Engineer: The target is the ribosomal subunit interface protein.

Target sequence: MDVKIQTVHFESDEKLIEFVRKKLDKLNTFHDRITKVDVFLKLDNVVHTLKDKIVELRVHVPKRDFFVKASSKSFEESFDNAYLSLINQLKRQKEKQAA

Starting nanobody: AVQLQASGGGFVQPGGSLRLSCAASGFTSSKRLMGWFRQAPGKEREFVSAISGSGSYTYYADSVKGRFTISRDNSKNTVYLQMNSLRAEDTATYYCARIKPGYYSNGYNEADYAVWGQGTQVTVSS

Structure prediction before any mutation:
């Protein structure tokens, strides 16, 4: 599984990056056909927004990409929210294929 | 502009050791992941090792795990590659590189690097 993590408008500390990596390691055990994951960590430049920490995940499996996005006051919360949305989408896709 | 100078290559017998250095110079406000790549004649350049900006996380190609150790001294803006138990197949030009701003991969993809050193030759032969 190839993992790319990029930030926009800031440079991240290593603790945040390793939080993301650890969560993505668990994702690989959930769905073994994932070939690539792109993570974008973005600061929203809108003045006075409280939920300016944006996380976007793009997950590539054969024949399909999944895309999720979340924002919050922290990147960790945004990542967790996007991750949960992704897991739900992956579960729905797996159930469709099994039916 | 950041410039990278790789050094420490040379001739060594199989089983021998070399220590490569990559010194960074120029204006920089942050520490970034640095990587080592190598290219043998007639072959594509391949990933060898990478180290995070703080030095807390290290990554290795399977072909060098257990033999090579990457480290860094941020007070000297220098990254090192200690190469032990060298083999003929380790013969290559070794390049160091610095990752693009805002990229936080494990360093395997050479396309993620923005600044490259000119390389240092390592020759392993009896």
């Amino acid at each position: 599984m190839d993992v790319k993590i990029q930030t926009v408008h800031f440079e991240s500390d290593e603790k945040l990056i390793e939080f993301v990596r650890k969560k993505l390691d668990k994702l690989n055990t959930f769905h073994d056909r994932i070939t690539k994951v792109d993570v974008f960590l973005k600061l929203d430049n809108v003045v006075h927004t409280l939920k300016d920490k944006i996380v976007e995940l793009r997950v590539h499996v054969p024949k399909r990409d999944f895309f999720v996005k979340a924002s919050s006051k922290s990147f960790e919360e945004s990542f967790d929210n996007a991750y949960l949305s992704l897991i739900n989408q992956l579960k729905r896709q797996k159930e469709k294929q099994a039916a | 502009a950041v410039q990278l100078q790789a050094s420490g290559g040379g001739f060594v017998q199989p089983g021998g050791s070399l220590r490569l250095s990559c010194a960074a110079s120029g204006f920089t406000s942050s520490k970034r992941l640095m990587g080592w790549f190598r290219q043998a004649p007639g072959k594509e350049r391949e990933f060898v090792s990478a180290i995070s900006g703080s030095g807390s996380y290290t990554y290795y190609a399977d072909s060098v795990k257990g033999r090579f150790t990457i480290s860094r001294d941020n007070s000297k803006n220098t990254v090192y590659l200690q190469m032990n138990s060298l083999r003929a197949e380790d013969t290559a030009t070794y390049y160091c590189a610095r990752i693009k701003p805002g990229y936080y991969s494990n360093g395997y993809n050479e396309a993620d690097y923005a600044v490259w050193g000119q390389g240092t030759q390592v020759t392993v032969s009896s």

Analyst: Every structure and outcome here is a computer prediction, with no laboratory measurement behind it.

Engineer: Numbering each chain sequentially, what does Gly102Ile do in the binder's CDR3 loop?

Analyst: The modelled interaction gets weaker, so the starting design remains the baseline. Gly102 makes a backbone-to-backbone hydrogen bond with the target's Thr7. The mutant cannot be placed reliably on the target, so its contacts are unknown. Isoleucine branches close to the main chain and may hinder the conformation that this pairing needs.

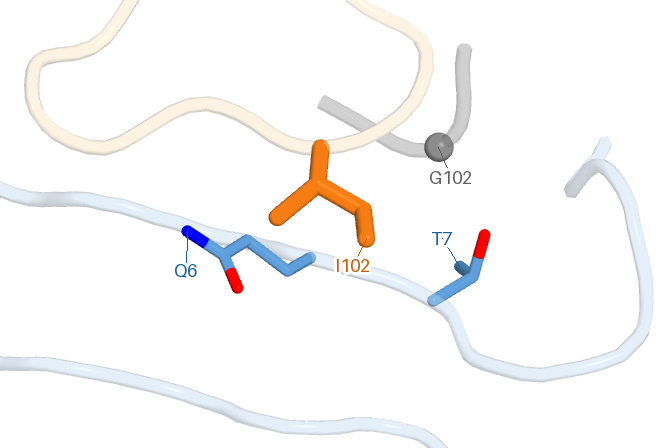
Gly102Ile is overlaid on the earlier pose beside target Gln6 and Thr7, with the old side chain gray, the new one orange and target residues blue. Only one of the repeated predictions is pictured each time, with dashes for its possible hydrogen bonds; only those that persist from model to model count as bonds in the text.

Engineer: What about Tyr57Ala, in CDR2?

Analyst: Predicted binding is about the same, and the baseline keeps its tyrosine. The ring rests against Glu18 on the target's helix, whereas alanine makes no lasting contact. That suggests this packing contributes little in the starting design.

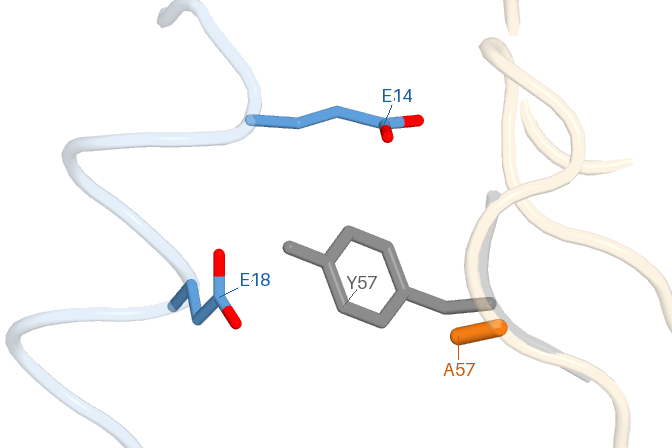
Tyr57Ala is shown with target Glu14 and Glu18.

Engineer: How does Tyr104His fare in CDR3?

Analyst: It comes out roughly level and is not kept. Histidine preserves the backbone hydrogen bonds to target Ile5 and Arg21, and still packs against Ile5, Thr7 and Ile17. It trades tyrosine's contacts with target Ser12 for a hydrogen bond to Thr7, while binder Arg32 loses its salt bridge to target Glu11. The smaller ring seems adequate to cover this patch between strand and helix.

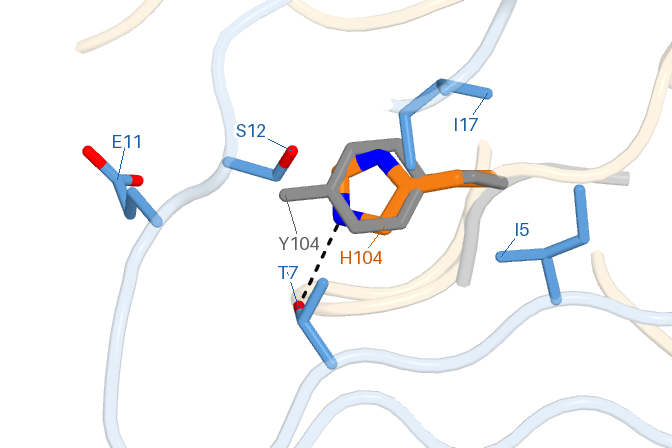
Tyr104His is shown with target Ile5, Thr7, Glu11, Ser12 and Ile17.

Engineer: And Lys31Asn in CDR1 together with Ile99Leu in CDR3?

Analyst: The calculation disfavors the pair, leaving the baseline unchanged. Neither original residue has a consistent contact with the target, and the mutant has no dependable pose. The contacts therefore don't explain the loss, though an effect on loop shape is possible.

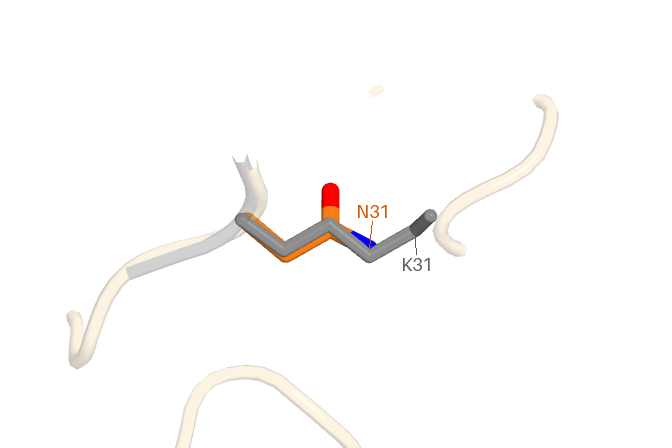
Lys31Asn is overlaid on the earlier pose, with no target residue near enough to draw.

Engineer: What happens with Asn109Asp in CDR3?

Analyst: Predicted binding is stronger, and this becomes the baseline. Asparagine only grazes Lys4 on the target's strand, while aspartate packs against it and forms a salt bridge. The side chains are nearly the same size, so the negative charge probably accounts for the gain, adding to the attraction that binder Asp112 already has for that lysine.

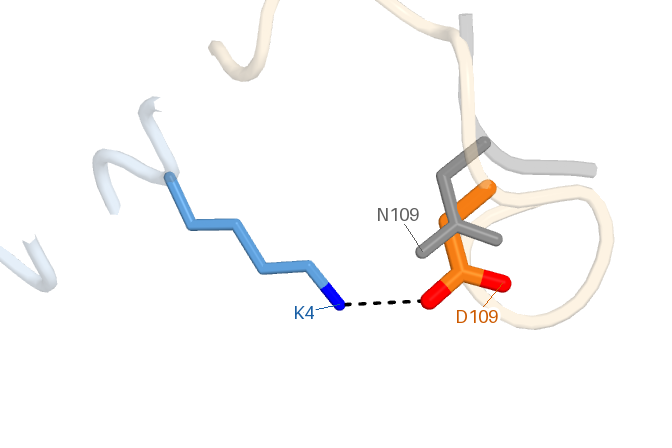
Asn109Asp is shown beside target Lys4.

Engineer: What about Tyr59Phe in CDR2 with Gly102Asn in CDR3?

Analyst: This design comes out far ahead in the prediction, and both mutations carry forward. Asn102 keeps the backbone pairing with target Thr7 and adds a side-chain hydrogen bond and packing there. Phe59, lacking the hydroxyl, gives up a hydrogen bond to target Arg21. Binder Asn106 now bonds to that arginine and packs against target Val3, while binder Ser54 loses contacts with target Glu14.

The grip seems to shift toward CDR3, though neither mutation can take the credit alone. Position 102 evidently has room for a side chain, so isoleucine's trouble may lie in its shape or its lack of polar groups.

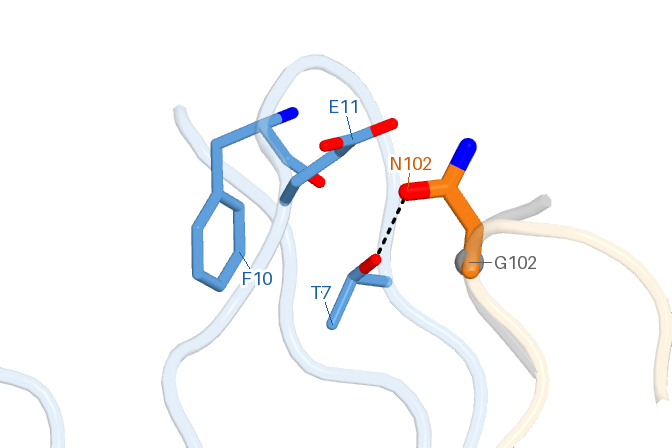
Gly102Asn is shown with target Thr7, Phe10 and Glu11.

Engineer: How about Tyr57Val in CDR2 plus Ser105Asp in CDR3?

Analyst: The modelled interaction gets much weaker, and neither is kept. In this baseline, Tyr57 lies against target Arg21 and Asp25 and hydrogen bonds to Asp25, whereas valine hardly reaches Arg21. Asp105 retains serine's packing against target Lys4 and its backbone bond to Arg21, but binder Asn106 loses its bond to target Met1. Tyr57 may matter more now than when alanine replaces it in the starting design, or the new charge at 105 may fit poorly.

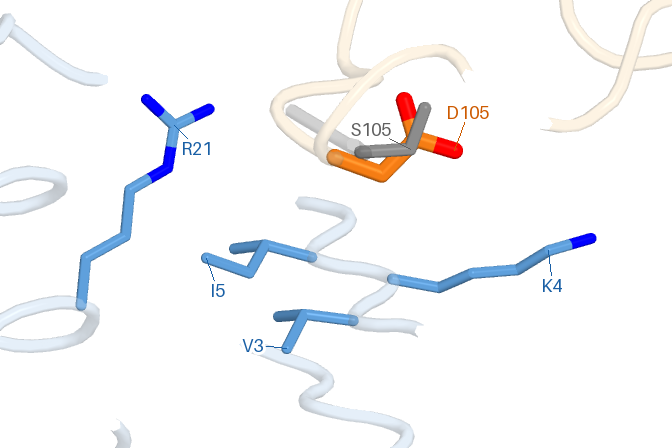
Ser105Asp is shown with target Val3, Lys4, Ile5 and Arg21.

Engineer: What comes of Ser54Thr in CDR2 with Asp109Tyr in CDR3?

Analyst: The pair is strongly disfavored by the calculation, so the baseline stands. Thr54 keeps serine's hydrogen bond to target Glu18 and adds packing. Tyr109 loses the salt bridge to target Lys4 and only brushes Asp2. Binder Tyr104 also loses contacts with target Thr7 and Arg21. The missing charge is a plausible cause, although the threonine could contribute.

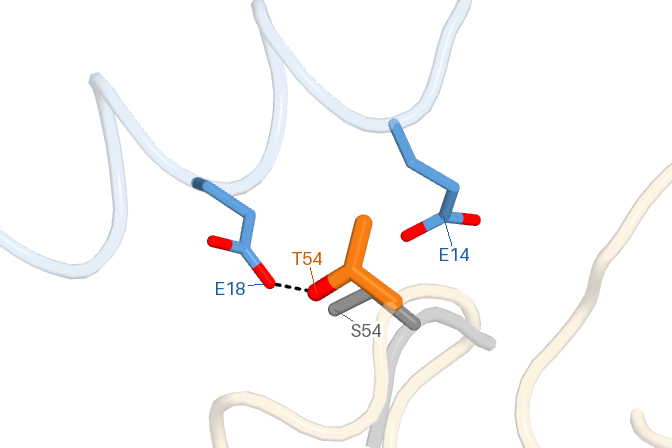
Ser54Thr is shown with target Glu14 and Glu18.

Engineer: And if Asp109Tyr comes with Asn102Gly instead?

Analyst: That design falls behind in the prediction and is set aside. Glycine keeps the backbone bond to target Thr7 but loses asparagine's side-chain contacts. This time Tyr109 hydrogen bonds to target Asp2 and packs against Asp2 and Lys4, in place of the salt bridge. Those new contacts apparently don't make up for the combined losses.

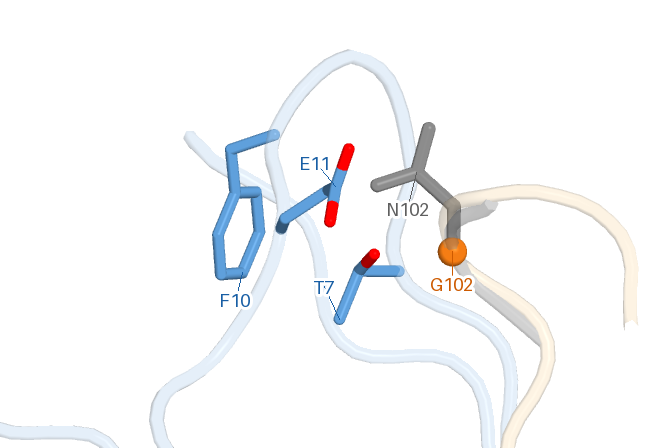
Asn102Gly is shown with target Thr7, Phe10 and Glu11.

Engineer: What does Ser54Arg do by itself in CDR2?

Analyst: The prediction is essentially unchanged, and serine stays. Arginine replaces the hydrogen bond to target Glu18 with a salt bridge and lies against Glu14. A positive charge suits this acidic stretch of helix, but the cost of ordering a long side chain and stripping away its water may cancel the benefit.

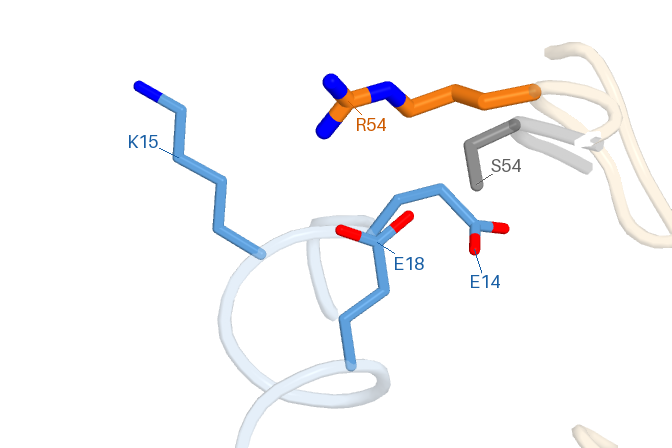
Ser54Arg is shown with target Glu14, Lys15 and Glu18.

Engineer: How about Ser54Phe with Asn106Arg in CDR3?

Analyst: Together they are predicted to destabilize the complex, so both are dropped. Asn106 pairs with the backbone of target Val3 and hydrogen bonds to Met1 and Arg21. Arginine gives these up, reaching target Asp25 for a salt bridge while bringing its positive charge close to Arg21. Phe54 trades target Glu18 for Glu14, and binder Tyr57 loses its hold on Arg21 and Asp25. Disruption around position 106 is a likely contributor.

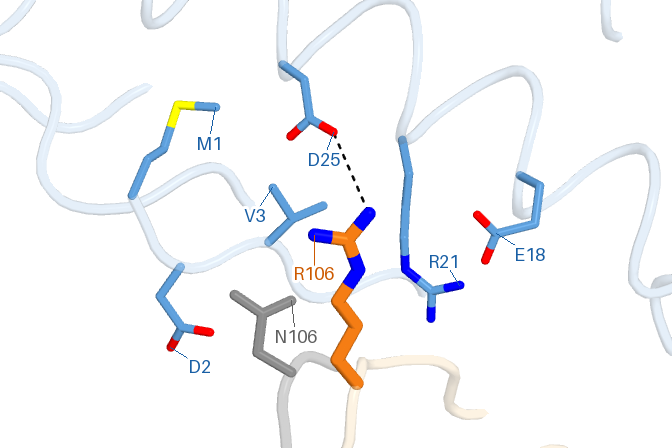
Asn106Arg is shown with target Met1, Asp2, Val3, Glu18, Arg21 and Asp25.

Engineer: What about Ser56Asn in CDR2 and Ser105Gln in CDR3?

Analyst: Predicted binding is weaker, and both serines remain. Asn56 turns a glancing contact with target Glu18 into packing and a hydrogen bond, and Gln105 keeps the contacts with target Lys4 and Arg21. However, binder Tyr57 loses its bond to target Asp25, binder Asn106 its bond to Met1, and binder Tyr108 its packing against Asp2. The larger side chains may be nudging their neighbors out of place.

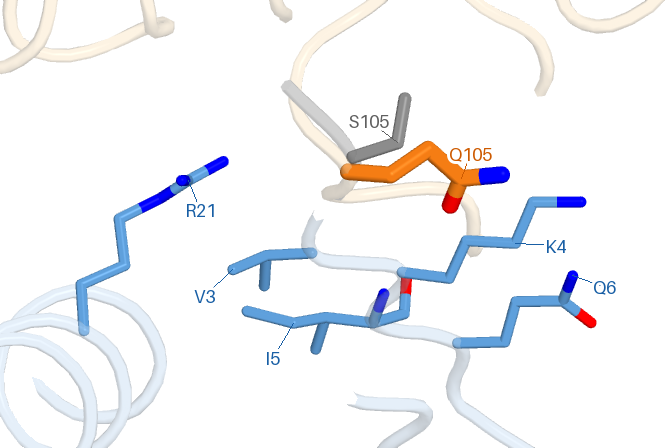
Ser105Gln is shown with target Val3, Lys4, Ile5, Gln6 and Arg21.

Engineer: What do the adjacent CDR3 mutations Tyr104Trp and Ser105Tyr do?

Analyst: They come out far behind in the prediction, and the baseline holds. Trp104 still pairs with target Ile5 and extends its packing to Glu11, while Tyr105 moves from Lys4 onto Val3, Ile5 and Arg21. Both positions lose their backbone hydrogen bonds to target Arg21, and binder Tyr57 loses its bond to Asp25. The added bulk may keep the loop's backbone from settling against the arginine.

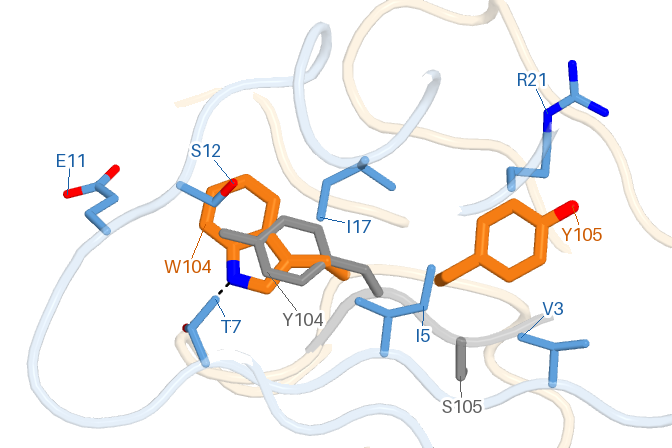
Tyr104Trp and Ser105Tyr are shown with target Val3, Ile5, Thr7, Glu11, Ser12, Ile17 and Arg21.

Engineer: And Leu33Asp in CDR1 with Ser52Thr in CDR2?

Analyst: The calculation favors this design, which becomes the baseline. Neither old residue has a persistent target contact at this stage. Asp33 now forms a salt bridge with target Arg21, and Thr52 lightly touches the same residue. Binder Arg32 loses its bridge to target Glu11, and binder Tyr104 loses contacts with Thr7 and Ser12. The new charge pair may outweigh those losses, but its effect isn't separated from the threonine's.

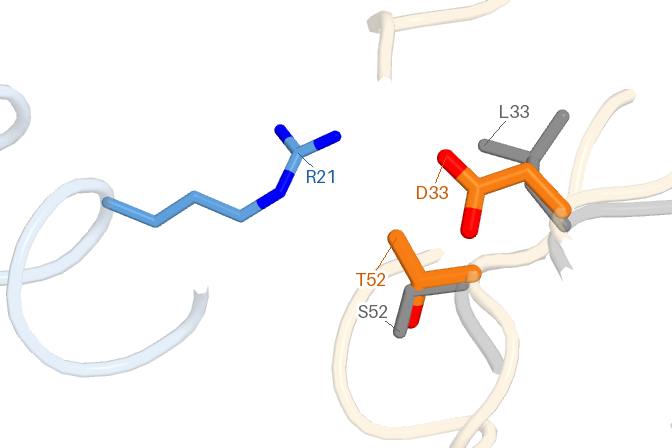
Leu33Asp and Ser52Thr are shown with target Arg21.

Engineer: How do Ile99Gly and Tyr103Leu fare, both in CDR3?

Analyst: The modelled interaction gets stronger, and both join the baseline. Position 99 has no stable target contact before or after, and Leu103 rests against target Gln6 as tyrosine does. Binder Asp33 even loses its salt bridge to target Arg21. The contacts don't account for the gain, though glycine might let the loop settle more easily.

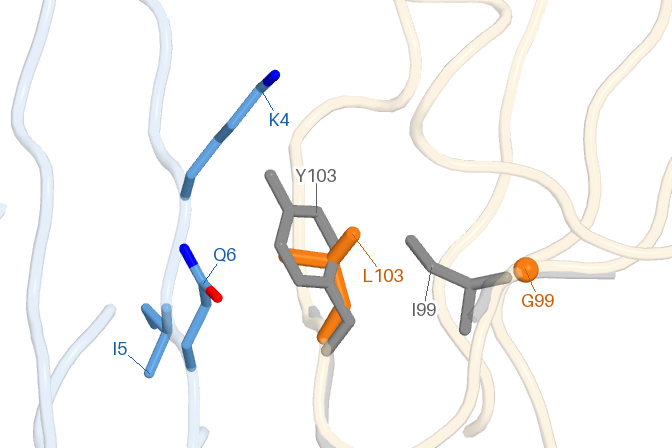
Tyr103Leu and Ile99Gly are shown with target Lys4, Ile5 and Gln6.

Engineer: What does Asn106Asp do in that loop?

Analyst: It is predicted to destabilize the complex, so asparagine stays. Aspartate keeps the backbone pairing with target Val3 and gains a salt bridge to Arg21. However, it loses the hydrogen bond to target Met1 and puts a negative charge beside Asp2. With both charges nearby, this site seems to suit a neutral amide, which can donate hydrogen bonds as well as accept them.

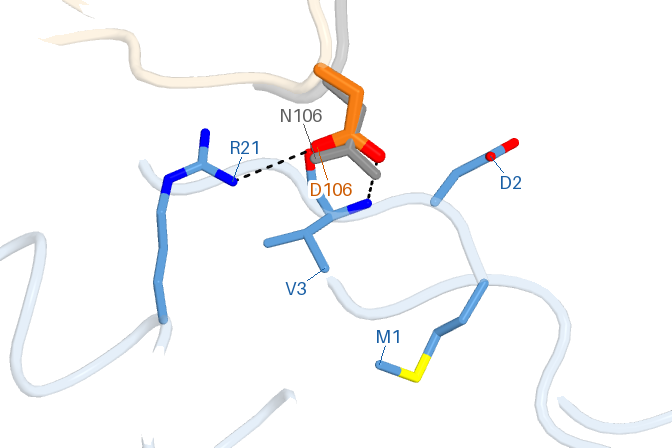
Asn106Asp is shown with target Met1, Asp2, Val3 and Arg21.

Engineer: And Asn106Phe?

Analyst: Predicted binding is much weaker, and the mutation is not kept. Phenylalanine retains only the packing against target Val3, losing the hydrogen bonds to Met1, Val3 and Arg21. Binder Tyr57 also lets go of target Asp25, although binder Asp33 regains its bridge to Arg21. Being neutral is apparently not enough at 106, where the polar network seems to matter too.

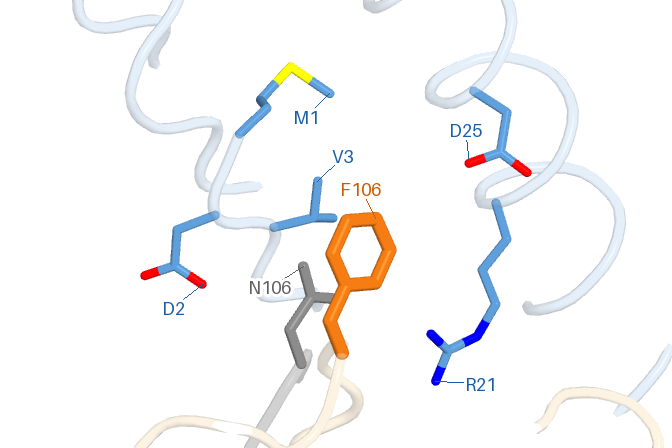
Asn106Phe is shown with target Met1, Asp2, Val3, Arg21 and Asp25.

Engineer: Which design is best overall?

Analyst: It is the one carrying Leu33Asp, Ser52Thr, Tyr59Phe, Ile99Gly, Gly102Asn, Tyr103Leu and Asn109Asp. It comes out far ahead of the start in the prediction, with a confidently modelled interface.

Final sequence: AVQLQASGGGFVQPGGSLRLSCAASGFTSSKRDMGWFRQAPGKEREFVSAITGSGSYTFYADSVKGRFTISRDNSKNTVYLQMNSLRAEDTATYYCARGKPNLYSNGYDEADYAVWGQGTQVTVSS

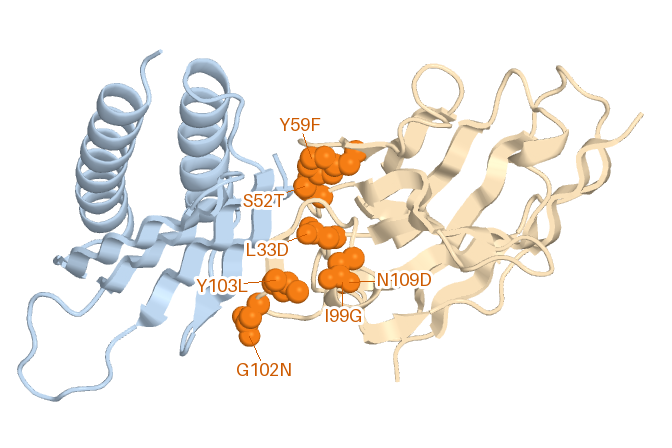
The final complex shows the target in pale blue and the binder in pale orange, with side chains that differ from the start as orange spheres.

Engineer: So what does this target want from a binder?

Analyst: The predictions favor a CDR3 that runs along the target's first strand, with binder positions 102, 104 and 106 pairing backbone to backbone with Thr7, Ile5 and Val3. They favor asparagine at 106 and, alongside Phe59, at 102. At 104, tyrosine or histidine can cover target Ile5 and Ile17, while leucine serves at 103 against Gln6. Aspartates at 109 and 112 meet target Lys4, and Asp109 is the one gain traced to a single mutation.

On the helix, the favored design reaches target Arg21 through the backbone of Ser105, the amide of Asn106 and the ring of Tyr57, which also bonds to target Asp25. Binder Ser54 and Ser56 bond to target Glu18.

The calculation disfavors isoleucine at 102 and aspartate or phenylalanine at 106. It also disfavors the paired mutations that replace Ser105 with something larger, remove the charge at 109 or put arginine at 106, although the partner mutation may share the blame in each.